# Residue replacements in a minibinder against a Bilophila DUF2730 protein

The target is a DUF2730 family protein from Bilophila.

Target sequence: MKDLWNNIVTFGPWVLSAVQFAGLAALFWLRTTFVSSKTFADYAEETDRRVTDAEQSLKRITMKLDQLPRSEDIYNLKLLLKDLEGKQNALVEQNRGIAASLARVENQLAMLFEHHL

Starting binder: DKKKKKLIKSLKKLLNDVDKQEDKNEKLMDAIEDADDDDADSIKDIMKLAAEVKKAQAELEDKVDINILKVGLS

Predicted complex (target, then binder):
């Protein structure tokens, strides 16, 4: 019985360290989520490259379509390709906004959990 | 001609899928704005949603590449 009390007193500072460790483990868990935020940013950059390549391909295709005899189907294809180009650029901008917002949330959480007075 | 009309239908479907992806991105942005900074579970749910949005967009861009190739071959 006295040995159990001495063990509790000896481990009293360890209980406080365990609370701090739990806080650090929660921050580490959130840093794993922040790794997911970086993964989204990397994917947004890859998507930007894919959209840029698609724009070049769409330009080439549109120029070839301009060389063909005009028809309603050719005109409709050109309109749809232009619309696709615009919508893909809008998606790239949305992804950049999402990546920035996730980075801001990541910083706010890291500062709250790691920050001291 | 029927091949061109099939391509037009495929592109219209693709544009609808792009609109759906824009809606998913907007929902994610709204979730980020509404997040409770003190709630770690709220942030975890946002990151799960972000992973789902990323996956859906990768699939969409694959469809875009396929449709661009189809038009280029026509």
């Amino acid at each position: 019985m006295k040995d159990l009390w001495n063990n509790i007193v000896t481990f009293g500072p360890w209980v406080l360290s365990a609370v701090q460790f739990a806080g650090l483990a929660a921050l580490f868990w959130l840093r794993t989520t922040f790794v997911s935020s970086k993964t989204f940013a990397d994917y947004a950059e890859e998507t930007d490259r894919r959209v840029t390549d698609a724009e070049q391909s769409l330009k080439r295709i549109t120029m070839k379509l301009d060389q063909l005899p005009r028809s309603e189907d050719i005109y409709n294809l050109k309109l749809l390709l232009k619309d696709l180009e615009g919508k893909q650029n809008a998606l790239v901008e949305q992804n950049r906004g999402i990546a920035a917002s996730l980075a801001r949330v990541e910083n706010q959480l890291a500062m709250l959990f790691e920050h001291h007075l | 001609d029927k091949k061109k009309k099939k391509l037009i239908k495929s592109l219209k479907k693709l544009l609808n899928d792009v609109d759906k992806q824009e809606d998913k991105n907007e929902k994610l942005m709204d979730a980020i704005e509404d997040a409770d900074d003190d709630d770690a579970d709220s942030i975890k749910d946002i990151m799960k949603l972000a992973a789902e949005v990323k996956k859906a967009q990768a699939e969409l861009e694959d469809k875009v590449d396929i449709n661009i190739l189809k038009v280029g071959l026509s």

All structures and binding changes here are computed predictions, not measurements.

## A to Q at position 50

Does A to Q at position 50 improve the binder?

Prediction: No, it makes it far worse. Binder A50, in helix 2, only grazes target F40 and L102, yet the variant has no reliable pose. Such light contacts do not explain the loss. The parent sequence, meaning the best design so far, stays unchanged.

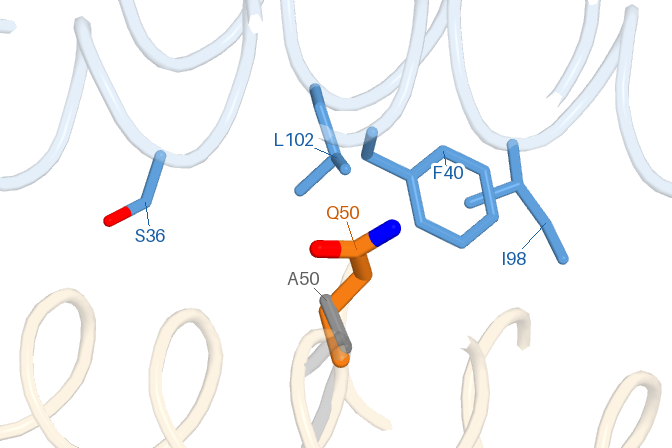
A to Q at position 50, overlaid on the parent's pose, with the old side chain gray, the new orange, and target S36, F40, I98 and L102 blue. Dashes in these pictures mark polar contacts in a single prediction; the discussion ignores those that don't recur across predictions.

## D to V at position 65

With D to V at position 65, how would the binder fare?

Prediction: Likely better, and V65 is carried forward. In helix 2, a salt bridge to target R50 gives way to a glancing contact. Binder Q57 loses target T47, but binder I68 and V71 gain packing on target I61, which may outweigh both losses.

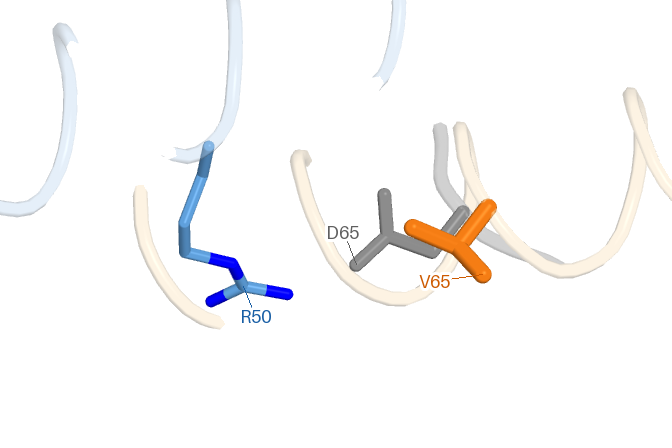
D to V at position 65, beside target R50.

## E to D at position 22

Is E to D at position 22 deleterious to binding?

Prediction: Yes, severely. Binder E22, in helix 1, packs against target L91 and makes a backbone hydrogen bond with Q94. The variant cannot be placed confidently. Aspartate keeps the charge but is shorter, so lost packing is a plausible cause.

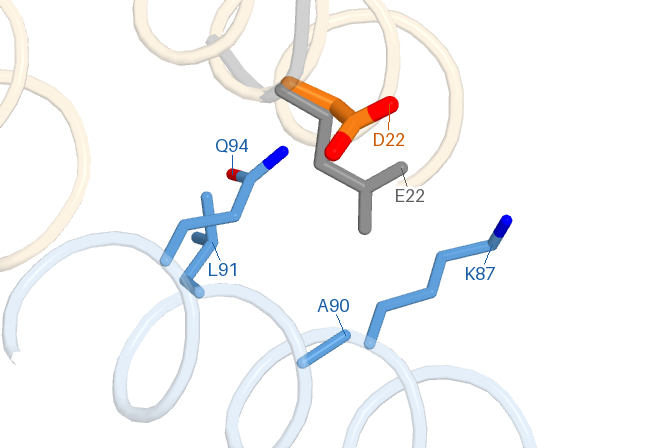
E to D at position 22, overlaid on the parent's pose near target L91 and Q94.

## A to E at position 50, Q to L at position 57

Do these replacements strengthen or weaken the complex?

Prediction: They weaken it greatly, leaving no dependable pose. In the parent sequence, A50 rests on target F40, while Q57 hydrogen-bonds to target Y43 and N95. Glutamate brings charge beside an aromatic ring and leucine cannot make those bonds, but neither effect is isolated.

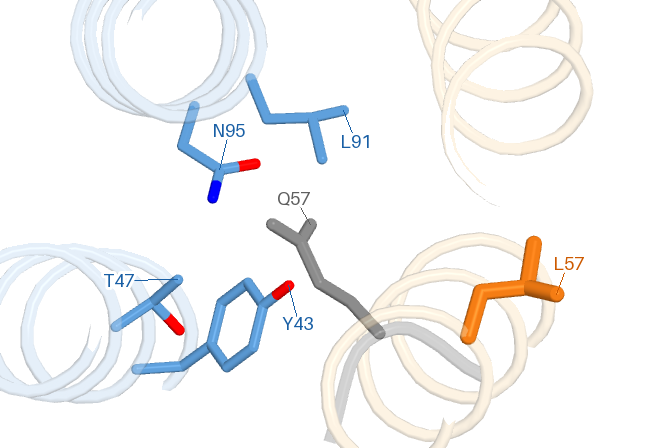
Q to L at position 57, overlaid on the parent's pose near target Y43 and N95.

## K to Q at position 54

Does K to Q at position 54 make a better binder?

Prediction: No, a far worse one, with no clear binding mode. Binder K54, in helix 2, lies against target F40 and Y43. Lysine's long, positively charged side chain may suit these rings better than shorter, neutral glutamine.

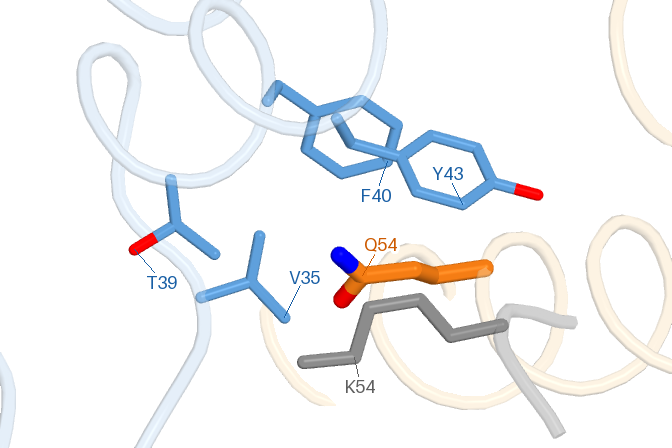
K to Q at position 54, near target T39, F40 and Y43.

## L to Y at position 28, L to I at position 60

How would a binder carrying both compare with the parent sequence?

Prediction: Likely far worse, with its placement uncertain. Binder L28 in helix 1 packs against target I98, and binder L60 in helix 2 brushes target L91. Either tyrosine's bulk or isoleucine's branching could disturb this nonpolar fit.

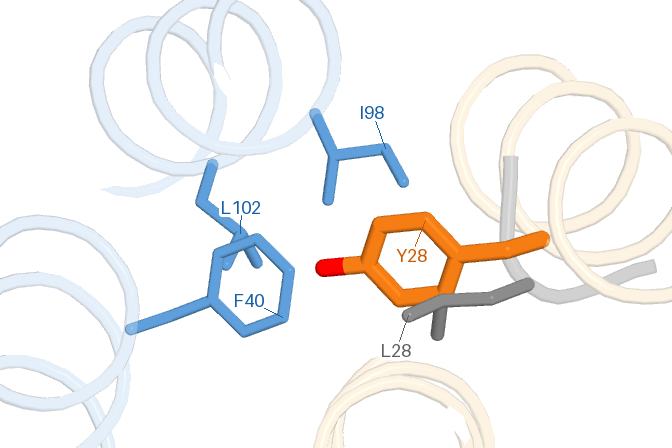
L to Y at position 28, near target F40, I98 and L102.

## E to W at position 61

Is E to W at position 61 harmful to binding?

Prediction: Yes, it is harmful. Binder E61 hydrogen-bonds to target Q88. Tryptophan instead packs against target T47, V51, Q88 and L91, with a backbone hydrogen bond to R50. Further along helix 2, I68 and V71 trade target I61 for L84 and L81, respectively. The added packing apparently cannot repay the lost bond and shifted contacts.

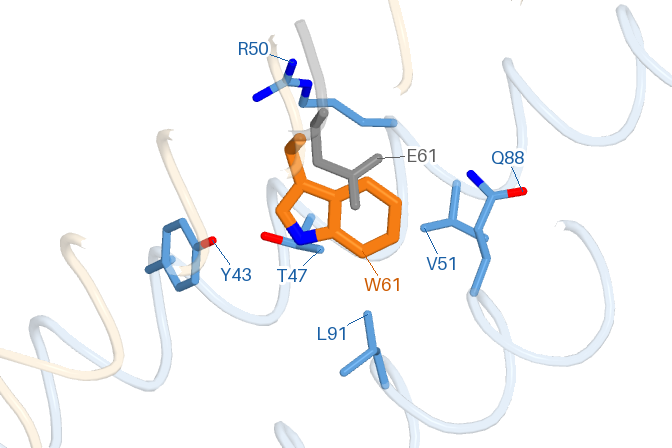
E to W at position 61, among target T47, R50, V51, Q88 and L91.

## A to K at position 50

Does A to K at position 50 strengthen or weaken the complex?

Prediction: It weakens it sharply, and no convincing pose emerges. Binder A50 sits against target F40, where a charged side chain may be unwelcome, as the glutamate variant also suggests.

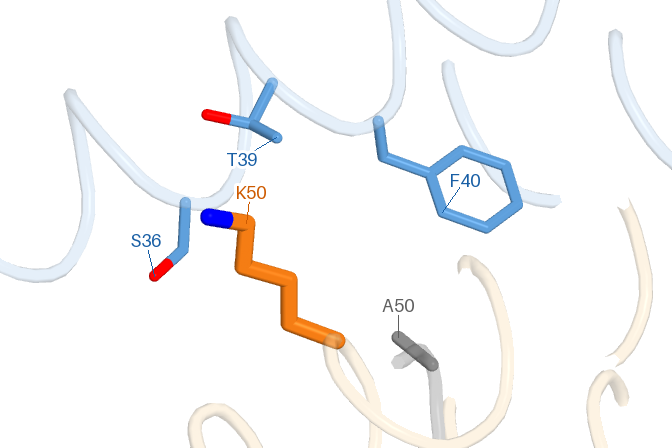
A to K at position 50, overlaid on the parent's pose near target S36, T39 and F40.

## D to P at position 37

Does D to P at position 37 improve the binder?

Prediction: Yes, and P37 joins the parent sequence. D37, in the binder's connecting loop, skims target Q108. Proline packs against target L109, and binder V53 gains target F40. Proline may help by stiffening the loop and offering a nonpolar surface.

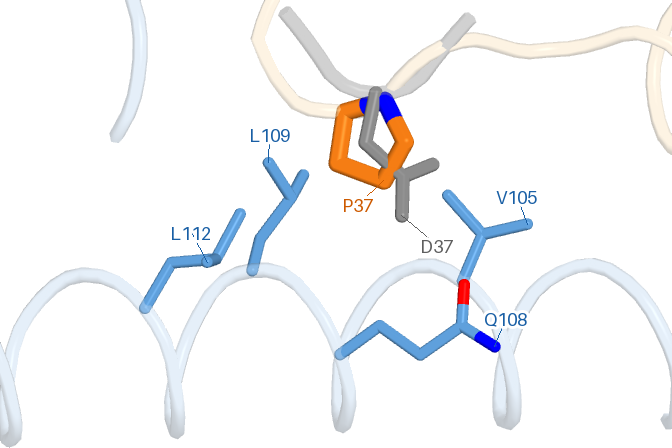
D to P at position 37, near target Q108 and L109.

## A to V at position 40, I to M at position 68

Were the binder to carry both, how would it fare?

Prediction: Likely far worse, without a trustworthy pose. In helix 2, A40 hardly meets target W29, whereas I68 nestles among target A54, L58 and I61. Flexible methionine may fit that patch poorly, though valine could also be responsible.

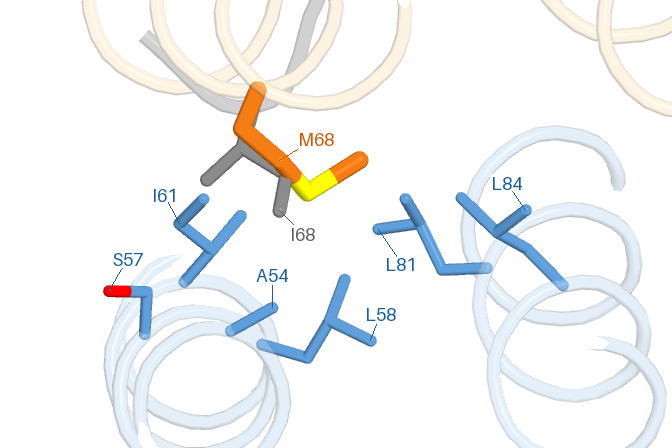
I to M at position 68, near target A54, L58 and I61.

## E to A at position 61, I to V at position 68

Is this pair deleterious to binding?

Prediction: Yes, strongly, and the pose becomes uncertain. Alanine cannot keep binder E61's hydrogen bond to target Q88, and valine offers less surface to target A54, L58 and I61. Either loss could matter.

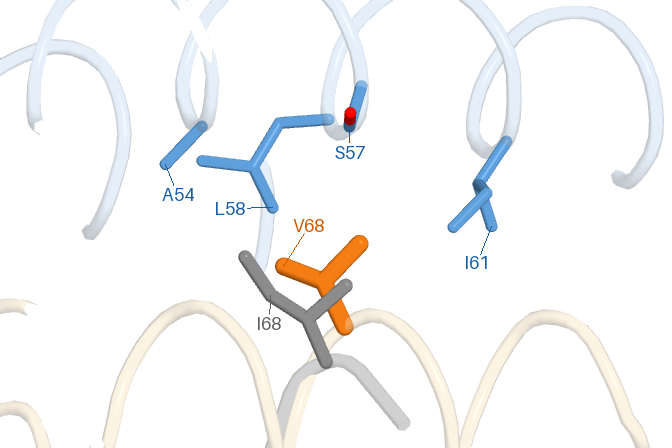
I to V at position 68, near target A54, L58 and I61.

## Q to N at position 57

Does Q to N at position 57 tighten or loosen the complex?

Prediction: It loosens it greatly, with no reliable placement. Binder Q57 packs against target Y43 and hydrogen-bonds to Y43 and N95. Shorter asparagine may strand a polar amide in the interface without suitable partners.

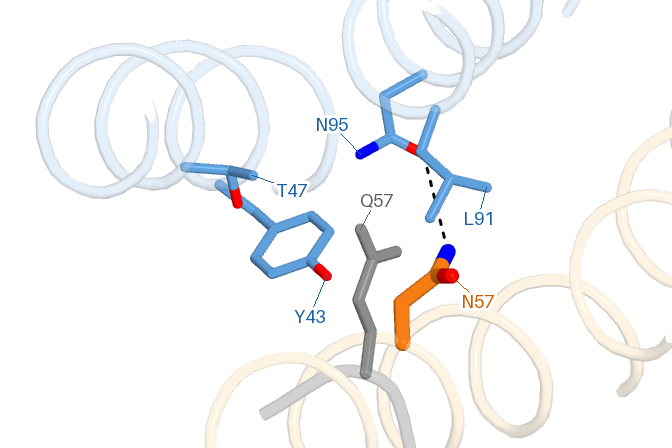
Q to N at position 57, near target Y43 and N95.

## E to L at position 22, A to Q at position 50

Do these replacements make a better binder?

Prediction: Yes, and both are kept. Binder L22 retains the backbone hydrogen bond with target Q94 and extends its packing from target L91 to K87 and A90. Binder Q50 contacts target F40, as alanine does. Glutamine alone fares badly in the starting design, so its effect seems to depend on context. Leucine's broader packing may help, but this variant cannot assign credit.

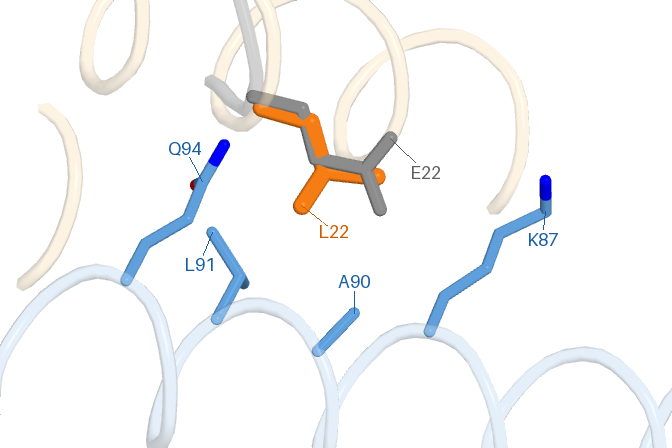
E to L at position 22, near target K87, A90, L91 and Q94.

## V to A at position 71

With V to A at position 71, how would the binder fare?

Prediction: Likely far worse, with no settled pose. Binder V71, near the end of helix 2, leans on target I61. Alanine is probably too small to cover this nonpolar surface.

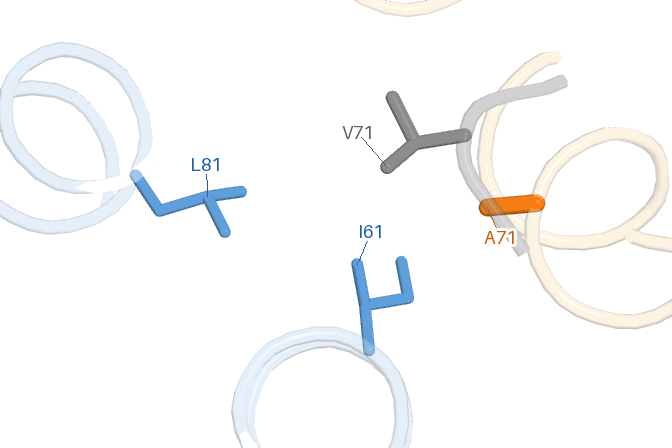
V to A at position 71, near target I61 and L81.

## I to M at position 68, G to M at position 72

Are these two methionines deleterious to binding?

Prediction: Yes, severely, and the variant cannot be docked with confidence. Binder I68 contacts target A54, L58 and I61, while binder G72 just reaches I61. Reshaping one side chain or adding bulk at the other may spoil the fit.

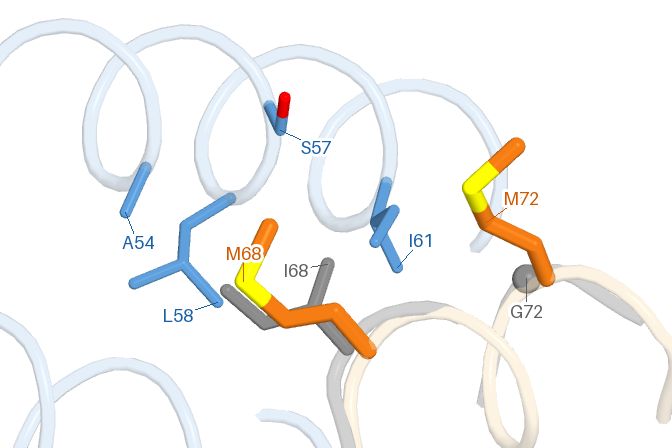
I to M at position 68 and G to M at position 72, near target A54, L58 and I61.

## M to Q at position 47, Q to G at position 57

Does this pair strengthen or weaken the complex?

Prediction: It strengthens it, and both are carried forward. Binder position 47 shifts from target F34 to T33, while G57 gives up the hydrogen bond and most contact with target Y43. Binder V53 gains packing on target F40, E61 on target T47, and K54 hydrogen-bonds to target T39, though V71 eases off target I61. Helix 2 may settle more favorably, through either replacement or both.

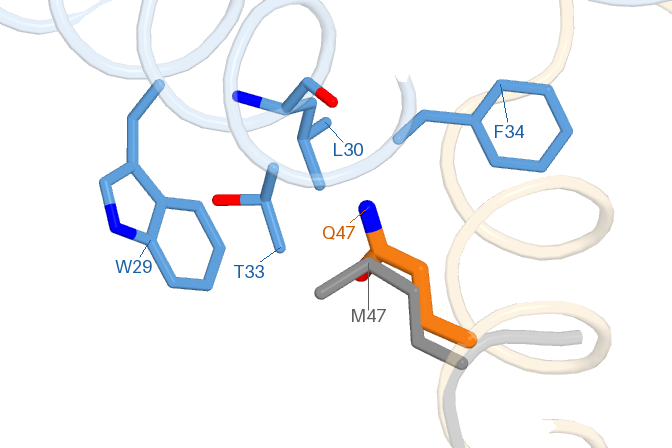
M to Q at position 47, near target T33 and F34.

## M to Q at position 29

Does M to Q at position 29 improve the binder?

Prediction: No, it is about the same, so M29 stays. Both side chains pack from helix 1 against target I98. Glutamine adds a hydrogen bond to target S101, perhaps offset by the cost of shedding water.

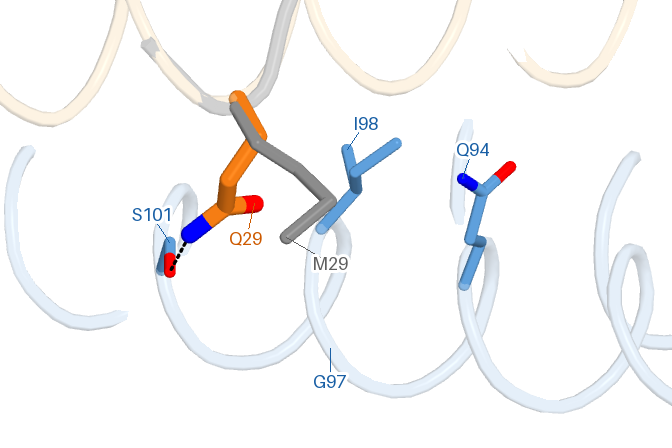
M to Q at position 29, near target I98 and S101.

## V to D at position 65, V to A at position 71

How would this variant fare relative to the parent sequence?

Prediction: Likely far worse, lacking a credible pose. Binder V65 only grazes target R50, as V71 does target I61 and L81, so contacts explain little. Earlier single replacements, however, favor valine at each position.

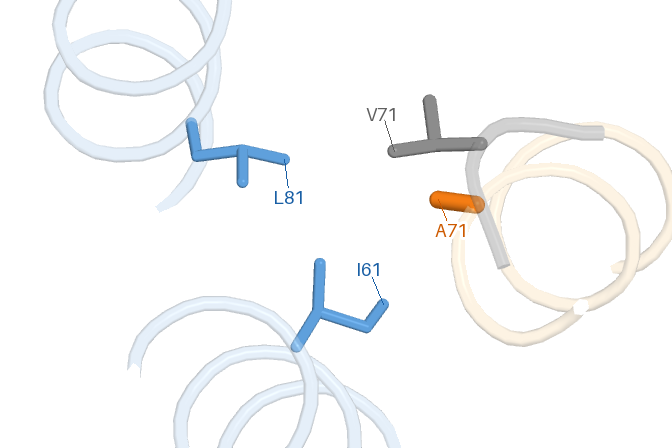
V to A at position 71, beside target I61 and L81.

## What the target wants from a binder

The best design carries L22, P37, Q47, Q50, G57 and V65. It has a confidently modelled interface and is predicted to bind far better than the start.

Final binder: DKKKKKLIKSLKKLLNDVDKQLDKNEKLMDAIEDADPDDADSIKDIQKLQAEVKKAGAELEDKVVINILKVGLS

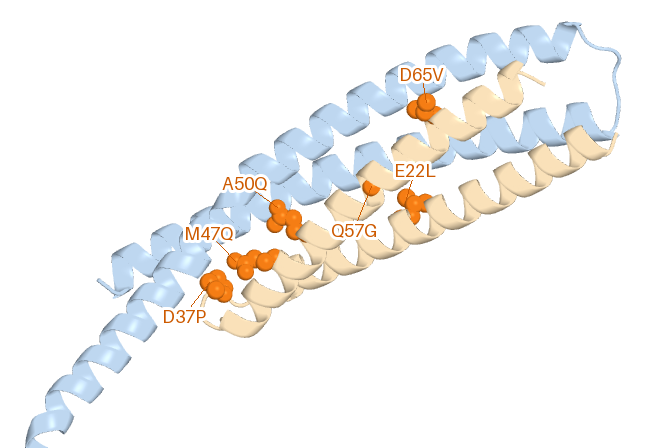
The final complex, with the target pale blue, the binder pale orange and changed side chains as orange spheres.

The predictions favor a largely nonpolar face on binder helix 1: I8, L11, L15, V18, L22, L28 and I32 follow the target from L77 to L102. Binder K5, D19 and D62 form salt bridges with target D73, K87 and R50, and binder N25 hydrogen-bonds to target Q94 and N95. Most of these positions are untested by replacement.

Single replacements favor proline in the loop at 37, lysine at 54 against target F40 and Y43, glutamate at 61 for target Q88, and valine at 65 and 71. Isoleucine at 68 appears to suit the target patch of A54, L58 and I61, though it is varied only in pairs. Binder L22 with Q50, and Q47 with G57, are likewise supported only as pairs.

The predictions disfavor charge at binder position 50, aspartate at 22, glutamine at 54, asparagine at 57, tryptophan at 61 and alanine at 71. Even a conservative shortening can be costly, and extra contacts do not guarantee stronger predicted binding.